# Side-chain preferences of a nanobody against MutT4

A surface built mostly from loops poses an awkward chemical problem: a binder must accommodate charged side chains, nonpolar patches and exposed backbone within a small area, and pay for the water it displaces from each polar group. The site considered here, on the putative mutator protein MutT4 from Eubacteriales, is of this kind. The sequence used may represent a single domain of the protein.

Target sequence: MKRIYPTRPIVAASPMVLWSGKVLLVRRRLEPSSGMWSFPGGVIELGETARDTAAREAFEECGIKIKVCELLGNVDSIFHDEKNQVMFHYVILVFRSEYLSGDIHNCDEHEETRWMPLSATGNYKLTRTASLALNWCGAISS

The binder is a nanobody (VHH) of 113 residues.

Starting sequence: QVQLQESGGGLVQPGGSLRLSCAASGTRLRYRIVGWYRQAPGKERELVASIYGKDDTHYAESVEGRFTISRDNVKNTLYLQMNSLKPEDTAMYYCRDISSGSWGQGTQVTVSS

Co-folded model of the target and the binder:
Amino acid sequence: MKRIYPTRPIVAASPMVLWSGKVLLVRRRLEPSSGMWSFPGGVIELGETARDTAAREAFEECGIKIKVCELLGNVDSIFHDEKNQVMFHYVILVFRSEYLSGDIHNCDEHEETRWMPLSATGNYKLTRTASLALNWCGAISS
Amino acid sequence: QVQLQESGGGLVQPGGSLRLSCAASGTRLRYRIVGWYRQAPGKERELVASIYGKDDTHYAESVEGRFTISRDNVKNTLYLQMNSLKPEDTAMYYCRDISSGSWGQGTQVTVSS
């Protein structure tokens, strides 16, 4: 699958994982949005439901098992180069999710993985996806 | 600060090959969008090839099938293998960290008989 300069939009799924007043966030190494905090997540593989993707990515990237709950919404994540050509185009489905088990660990694609208090998220550089989804749940500034 | 240093340019006959290298410091190419651009006399710089993530590559139509971009993450070095060179490939070739907008100094490739 070609992710940079793709020939079509790429669908992805992310869990917004909640536990004890905290949300699971990862600090991205890769573009787009390198250095910003977001949810774990990834591309929906052929034959996989979006919910299965959210659960799989939480485990693969962060080492945890989750209960995937309701769909919160989708985000169109579109980035252009200096010649105004589309470099990245993701449609990201975000699911409210609950922590079940596992100790978090970090994968190579992330600078850091953290249970971040919901009250503190405003102090961090969040991706548009994370910022919108936290707002949909009324979690920002609570 | 990002520093990019190209090498491997030179004079080559049509149909020949060259391999360009770009040594990088102040950035980890593995995590960036990186690529090669070229500028022929009187023309704007154009993207030749880019690489992102593990193997995600993009090529200009004019070079696809002839050029191959690659990256050595241990040496932190970007490469461009240029095969079946044509006079139209004559240009200054630049390495770029597209994510930061940083440019190398360039290396001249001249394809002529």
């Amino acid at each position: 699958m070609k992710r940079i300069y793709p020939t079509r939009p790429i669908v992805a799924a992310s869990p917004m994982v909640l536990w004890s007043g905290k949300v699971l966030l990862v600090r991205r190494r890769l573009e787009p949005s390198s250095g910003m905090w977001s949810f774990p997540g990834g591309v929906i593989e052929l034959g996989e439901t979006a919910r299965d993707t959210a659960a799989r990515e939480a485990f693969e990237e962060c080492g945890i098992k989750i209960k995937v709950c309701e769909l919160l919404g989708n985000v169109d994540s579109i980035f252009h180069d200096e010649k105004n050509q589309v470099m990245f185009h993701y449609v990201i489905l975000v699911f409210r999710s609950e922590y079940l088990s596992g100790d978090i660990h970090n994968c190579d694609e992330h600078e850091e993985t953290r249970w971040m208090p919901l009250s503190a998220t405003g102090n961090y550089k969040l991706t548009r996806t994370a910022s919108l989804a936290l707002n949909w749940c009324g979690a920002i500034s609570s | 600060q990002v520093q990019l240093q190209e090498s491997g340019g030179g004079l080559v006959q049509p149909g020949g090959s060259l391999r360009l290298s770009c040594a990088a410091s102040g950035t980890r190419l593995r995590y960036r969008i990186v690529g090669w651009y070229r500028q022929a006399p009187g023309k704007e710089r154009e993207l030749v090839a880019s690489i992102y993530g593990k193997d995600d590559t993009h090529y200009a139509e004019s070079v696809e099938g002839r050029f191959t971009i690659s990256r050595d993450n241990v040496k932190n070095t970007l490469y461009l293998q240029m095969n079946s060179l044509k006079p139209e490939d004559t240009a200054m070739y630049y390495c770029r960290d597209i994510s930061s907008g940083s440019w190398g100094q360039g290396t001249q490739v001249t394809v002529s008989s």

All structures and all changes in binding are computed predictions, and none has been measured. Numbering runs sequentially along each chain and follows no antibody scheme. Mutations are always in the binder, and each variant is built on and compared with the current lead, which at first is the starting design.

## CDR2 and its surroundings

The D56A variant is evaluated first, and the predicted verdict is detrimental. In the starting design, D56 of CDR2 lies against target K2 and R3 and hydrogen-bonds to the backbone of target R3 and I4. With alanine, the binder cannot be placed reliably. A carboxylate suits exposed backbone NH groups in a basic segment, and a methyl group probably offers nothing in its place.

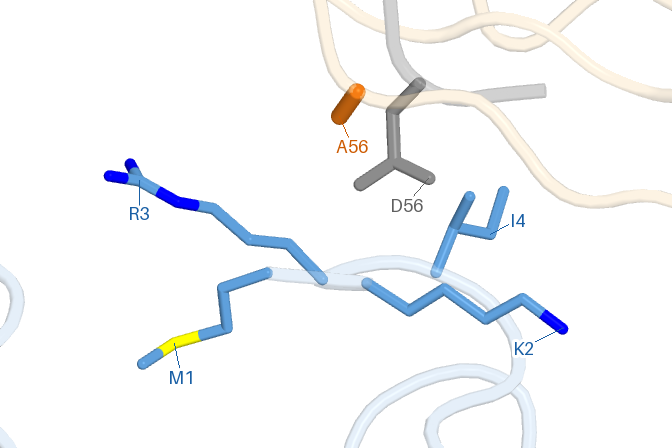
The D56A site beside target M1, K2, R3 and I4, with the old side chain in gray, the new one in orange and target residues in blue. Throughout, dashed lines are the polar contacts of just the one model drawn; only those that persist from model to model count as bonds in the text.

For Y31D/Y52F, the prediction is a regression from the current lead. Binder Y31, in CDR1, rests on target R29. Binder Y52, in CDR2, contacts target I4, L30, E31 and F88 and hydrogen-bonds to the backbone of that glutamate. The variant removes an aromatic ring at one position and a hydroxyl at the other. It yields no dependable binding geometry, and the two effects cannot be separated here.

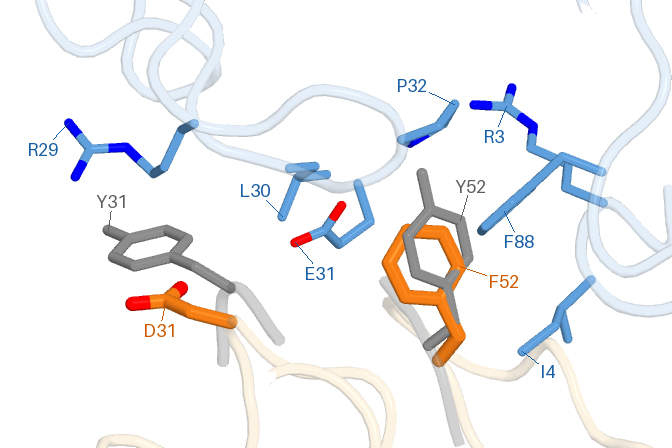
The Y31D/Y52F sites with target I4, R29, L30, E31 and F88.

With D56S included, the binder is expected to underperform the current lead. Serine can form hydrogen bonds, but it is shorter than aspartate and uncharged, and the complex is again poorly defined. A small hydroxyl side chain apparently cannot reproduce the hold on the backbone of target R3 and I4.

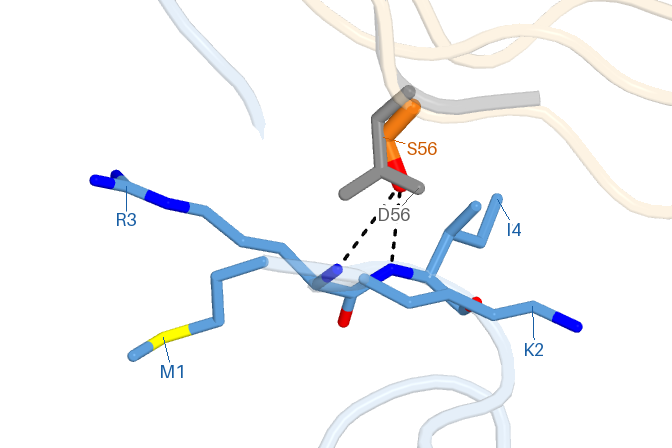
The D56S site next to target M1 through I4.

Once D56G is in the sequence, predicted affinity is lower. Glycine removes the side chain that meets target K2 and R3 and makes the loop more flexible. No settled arrangement emerges, which is consistent with the loss of the aspartate's backbone hydrogen bonds.

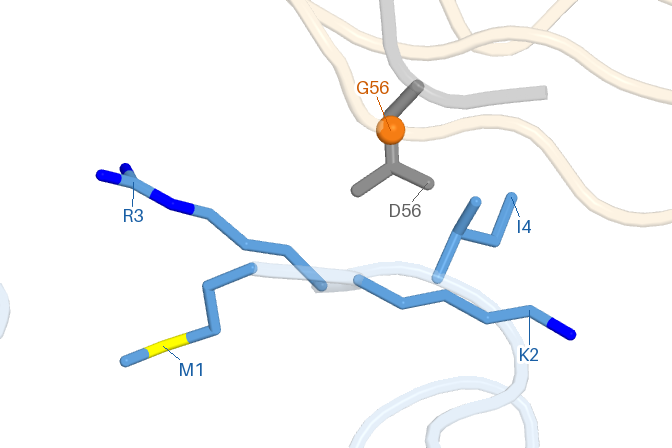
The D56G site alongside target K2, R3 and I4.

Owing to S50Q, the modelled complex weakens. Binder S50, in CDR2, only grazes target I4 and Y5. The longer glutamine may crowd this space, but the variant's position on the target is too uncertain to confirm a clash.

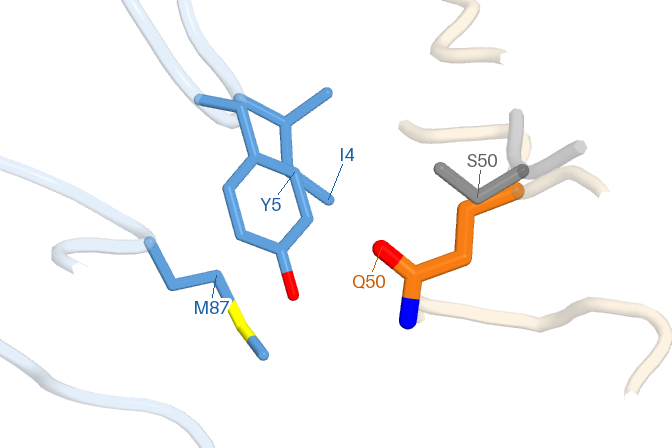
The S50Q site near target I4, Y5 and M87.

Assessed as a pair, T57K/H58V is predicted to be detrimental. In CDR2, T57 makes only marginal contact with target K2, while H58 hydrogen-bonds to K2 and lies against both K2 and Y5. The variant has no well-defined binding mode. A new positive charge near the target lysine, the loss of the imidazole, or both could be responsible. The starting design remains the current lead.

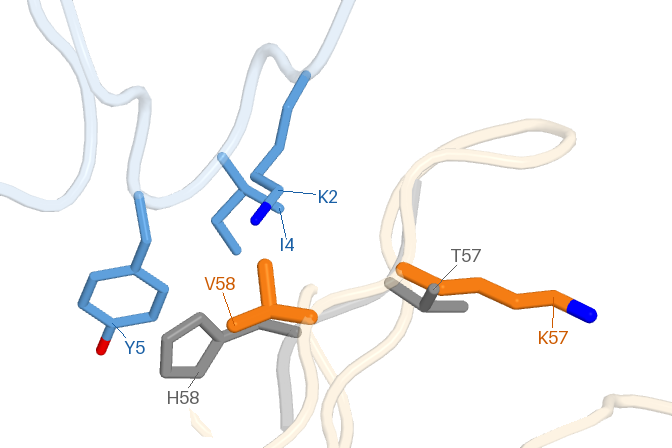
The T57K/H58V sites with target K2, I4 and Y5.

## The face around target E31 and M87

For I33V/R96N, the computed result is an improvement on the current lead. Binder I33, in CDR1, contacts target I4, E31 and F88; the smaller valine keeps these and adds M87. In CDR3, R96 gives up its salt bridge to target E82, and asparagine finds no lasting partner. Elsewhere, binder Y31 gains a backbone-to-backbone hydrogen bond with target E31, while binder Y52 loses contact with target L30.

The binder may sit slightly differently, in a way that outweighs the lost salt bridge, although neither mutation can be credited alone. Both are carried forward.

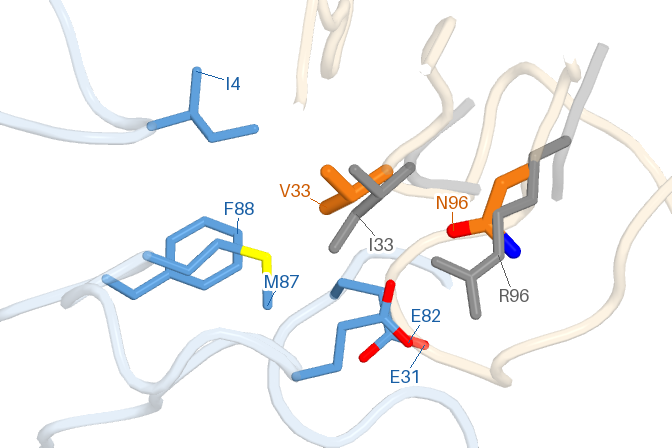
The I33V/R96N sites with target I4, E31, E82, M87 and F88.

With V33I/S99A included, the binder is expected to fall far behind the current lead. The variant restores the larger residue in the patch formed by target I4, M87 and F88, and removes the hydroxyl from S99, a CDR3 residue that lies against target E31. The model no longer places the binder with any certainty. Crowding at position 33 would fit the preceding variant, but the serine may matter as much.

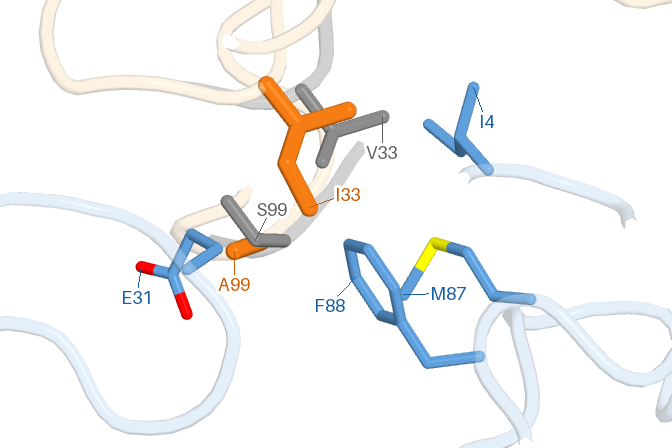
The V33I/S99A sites among target I4, E31, M87 and F88.

Once Y31W is in the sequence, predicted affinity is higher. In the current lead, binder Y31 lies on target R29 and L30. Tryptophan keeps those contacts and the backbone hydrogen bond to target E31, and extends to target D108 and E109. Binder Y52 also regains its contact with target L30. The broader indole probably helps by spanning neighbouring target loops, where even charged side chains offer methylene groups to rest on. This variant becomes the current lead.

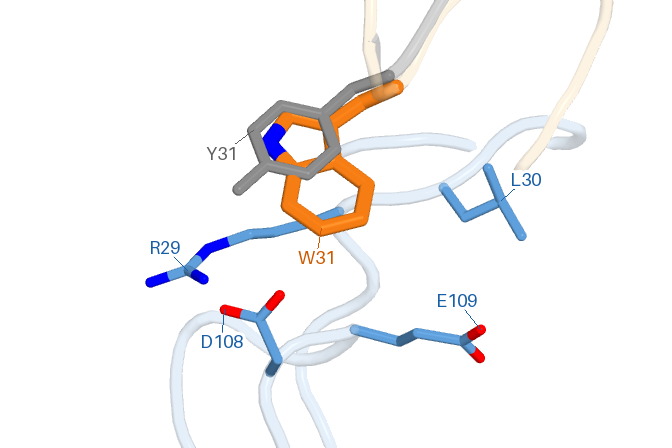
The Y31W site with target R29, L30, D108 and E109.

Owing to Y52F, now made on its own, the modelled complex weakens greatly. Phenylalanine preserves the ring's contacts with target R3, I4, L30, E31 and F88, but loses the hydrogen bond to the E31 backbone. Since the packing survives, the missing hydroxyl is the likely cause. Covering a backbone polar group without supplying a partner is generally costly.

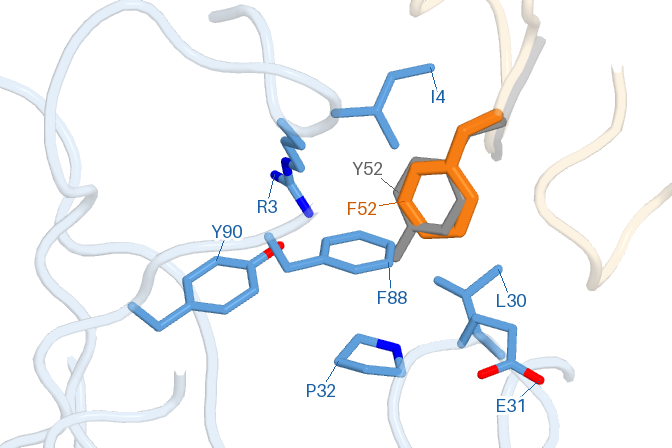
The Y52F site surrounded by target R3, I4, L30, E31 and F88.

The R32Y/I98M variant receives a predicted verdict of strongly detrimental. Binder R32, in CDR1, lies against target E31 and forms a salt bridge with it, while I98, in CDR3, touches target M87. Tyrosine cannot supply the charge pairing, and methionine replaces a branched side chain with a more flexible one. Loss of the salt bridge is a plausible explanation, but the variant gives no trustworthy geometry and neither mutation is isolated.

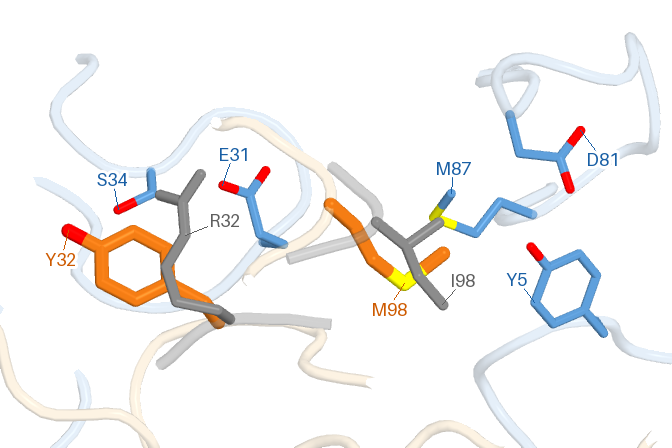
The R32Y/I98M sites near target Y5, E31, S34, D81 and M87.

For I98Q, the prediction is an improvement on the current lead. Glutamine retains the contact that isoleucine makes with target M87 and adds a hydrogen bond to target Y5. The position appears to suit a side chain with a nonpolar stem and a polar tip, able to serve both neighbours. Q98 joins V33, N96 and W31 in the current lead.

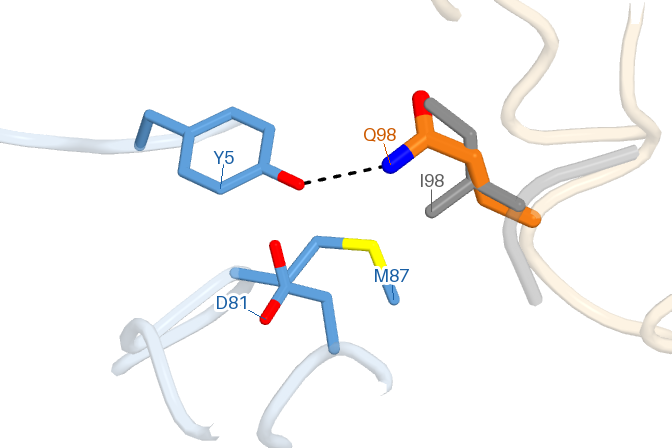
The I98Q site with target Y5, D81 and M87.

## Around target I4 and L30

With G53N included, the binder is expected to track the current lead closely. G53, in CDR2, merely brushes target L30, and asparagine makes fuller contact with it. A polar amide may gain little from lying against a leucine, so the added contact brings no clear benefit. Glycine is retained.

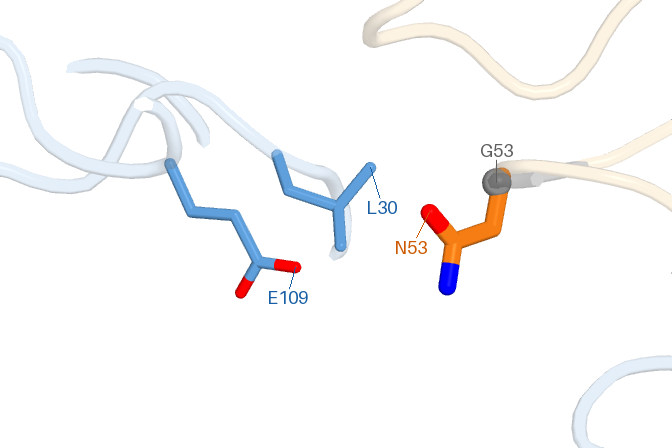
The G53N site beside target L30 and E109.

Once V33T is in the sequence, predicted affinity is much lower. Threonine has nearly the shape of valine, with a hydroxyl in place of one methyl group. It still meets target I4 and M87 but loses F88, and a contact gained between binder H58 and target K2 does not compensate. The likely cost is that of placing a polar group in a hydrophobic patch.

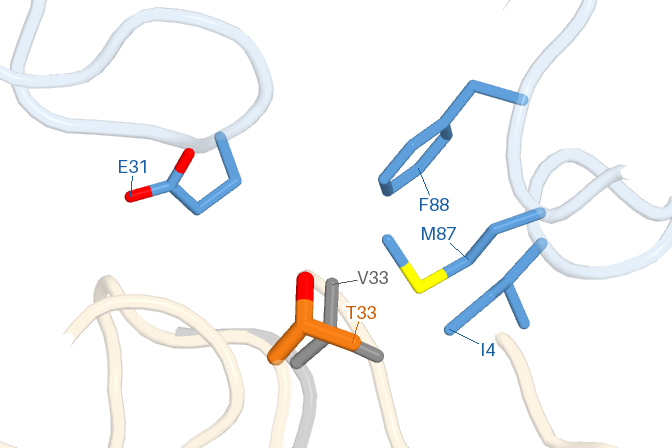
The V33T site with target I4, E31, M87 and F88.

Owing to D56L, the modelled complex weakens sharply. In the current lead, D56 lies along target K2, R3 and I4 and still bonds to the backbone of the latter two. Leucine branches as aspartate does but has neither charge nor hydrogen-bond acceptors, and the binder's placement becomes unreliable. Together with alanine, serine and glycine, this suggests that the position needs a polar group of the right reach, for which bulk is no substitute.

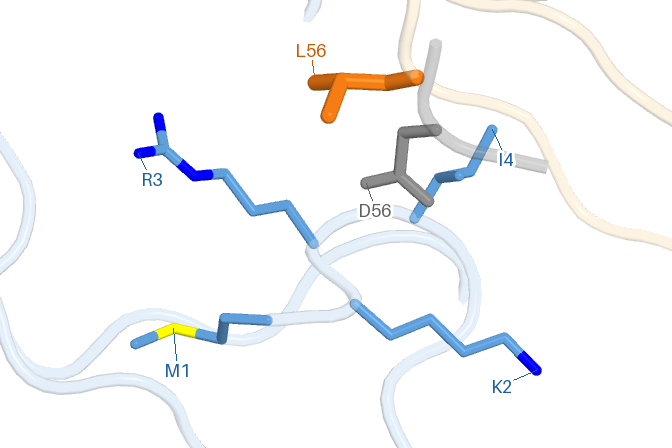
The D56L site facing target M1, K2, R3 and I4.

Evaluation of Y52H gives a predicted verdict of inconsequential. Histidine loses the contact with target R3 but keeps those with I4, L30, E31 and F88, as well as the hydrogen bond to the E31 backbone. The contrast with phenylalanine supports the inference that this position needs a ring that can also hydrogen-bond. The current lead keeps tyrosine.

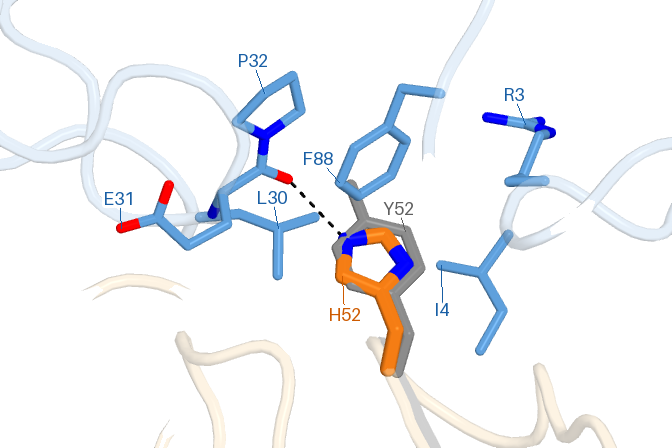
The Y52H site among target R3, I4, L30, E31 and F88.

## The flanks at target D108 and the N-terminus

For the reversion W31Y, the computed result is a regression from the current lead. Tyrosine holds on to target R29 and L30 and to the backbone hydrogen bond with target E31, but no longer reaches D108 or E109. Binder Y52 again loses target L30. These changes mirror those of Y31W and reinforce the view that the larger ring's reach is what helps.

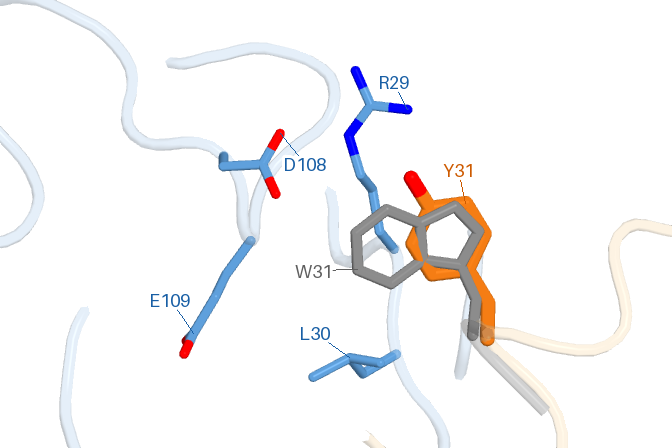
The W31Y site with target R29, L30, D108 and E109.

With R30E/D56N included, the binder is expected to underperform the current lead. Binder R30, in CDR1, forms a salt bridge with target D108; glutamate loses it and only skims target L30. Binder W31 also loses target D108 and E109, perhaps because like charges push the loops apart.

N56 stays against target K2 and R3 but lets go of I4, and its hydrogen bonds now go to the backbone of target M1 and R3. Binder H58 gains contact with target K2. Both flanks are altered, so the loss cannot be assigned to either mutation, and neither is kept.

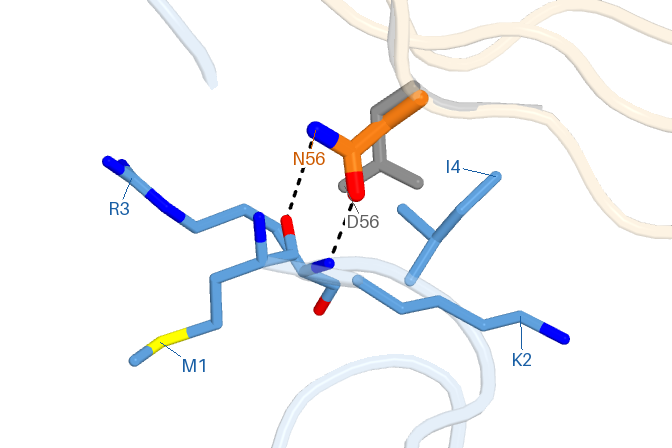
The D56N site beside target M1, K2, R3 and I4.

## The interface as a whole

The best design overall carries Y31W/I33V/R96N/I98Q. It is predicted to bind far better than the starting design, and its interface is modelled with confidence.

Final sequence: QVQLQESGGGLVQPGGSLRLSCAASGTRLRWRVVGWYRQAPGKERELVASIYGKDDTHYAESVEGRFTISRDNVKNTLYLQMNSLKPEDTAMYYCNDQSSGSWGQGTQVTVSS

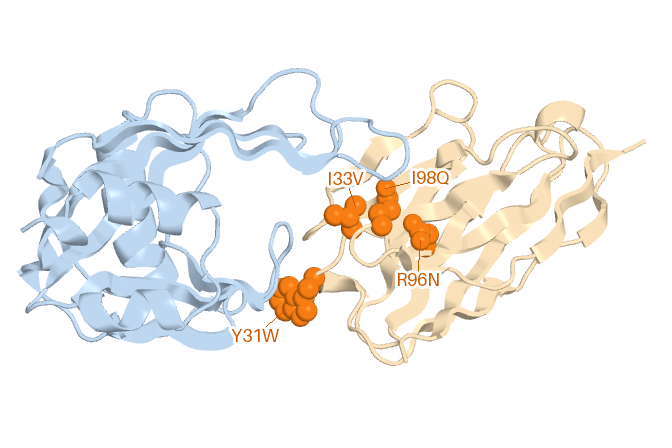
The whole final complex, with the target in pale blue, the binder in pale orange and side chains that differ from the start as orange spheres.

The predictions favor a binder that combines close packing with hydrogen bonds to the target's exposed backbone. Position 56 is best served by aspartate, which engages the backbone of target R3 and I4. Position 52 needs a hydrogen-bonding ring, tyrosine or histidine, to cover target I4, L30 and F88 while bonding to the backbone of target E31.

At binder position 33, the preference is for a small nonpolar side chain, valine, against target I4, M87 and F88. Position 31 favors tryptophan, which reaches from target R29 and L30 to D108 and E109. Position 98 favors glutamine, which touches target M87 and bonds to Y5.

Salt bridges surround these contacts in the final model: binder R30 with target D108, binder R32 with target E31, and framework E44 and R45 with target K83 and E82, respectively. None is tested in isolation, so keeping them is a cautious choice. The same holds for binder H58 and S99, whereas the original salt bridge from binder R96 appears dispensable alongside V33.

The predictions argue against a very small or purely nonpolar residue at binder position 56, phenylalanine at 52, a hydroxyl at 33, glutamine at 50, and a return to the smaller ring at 31.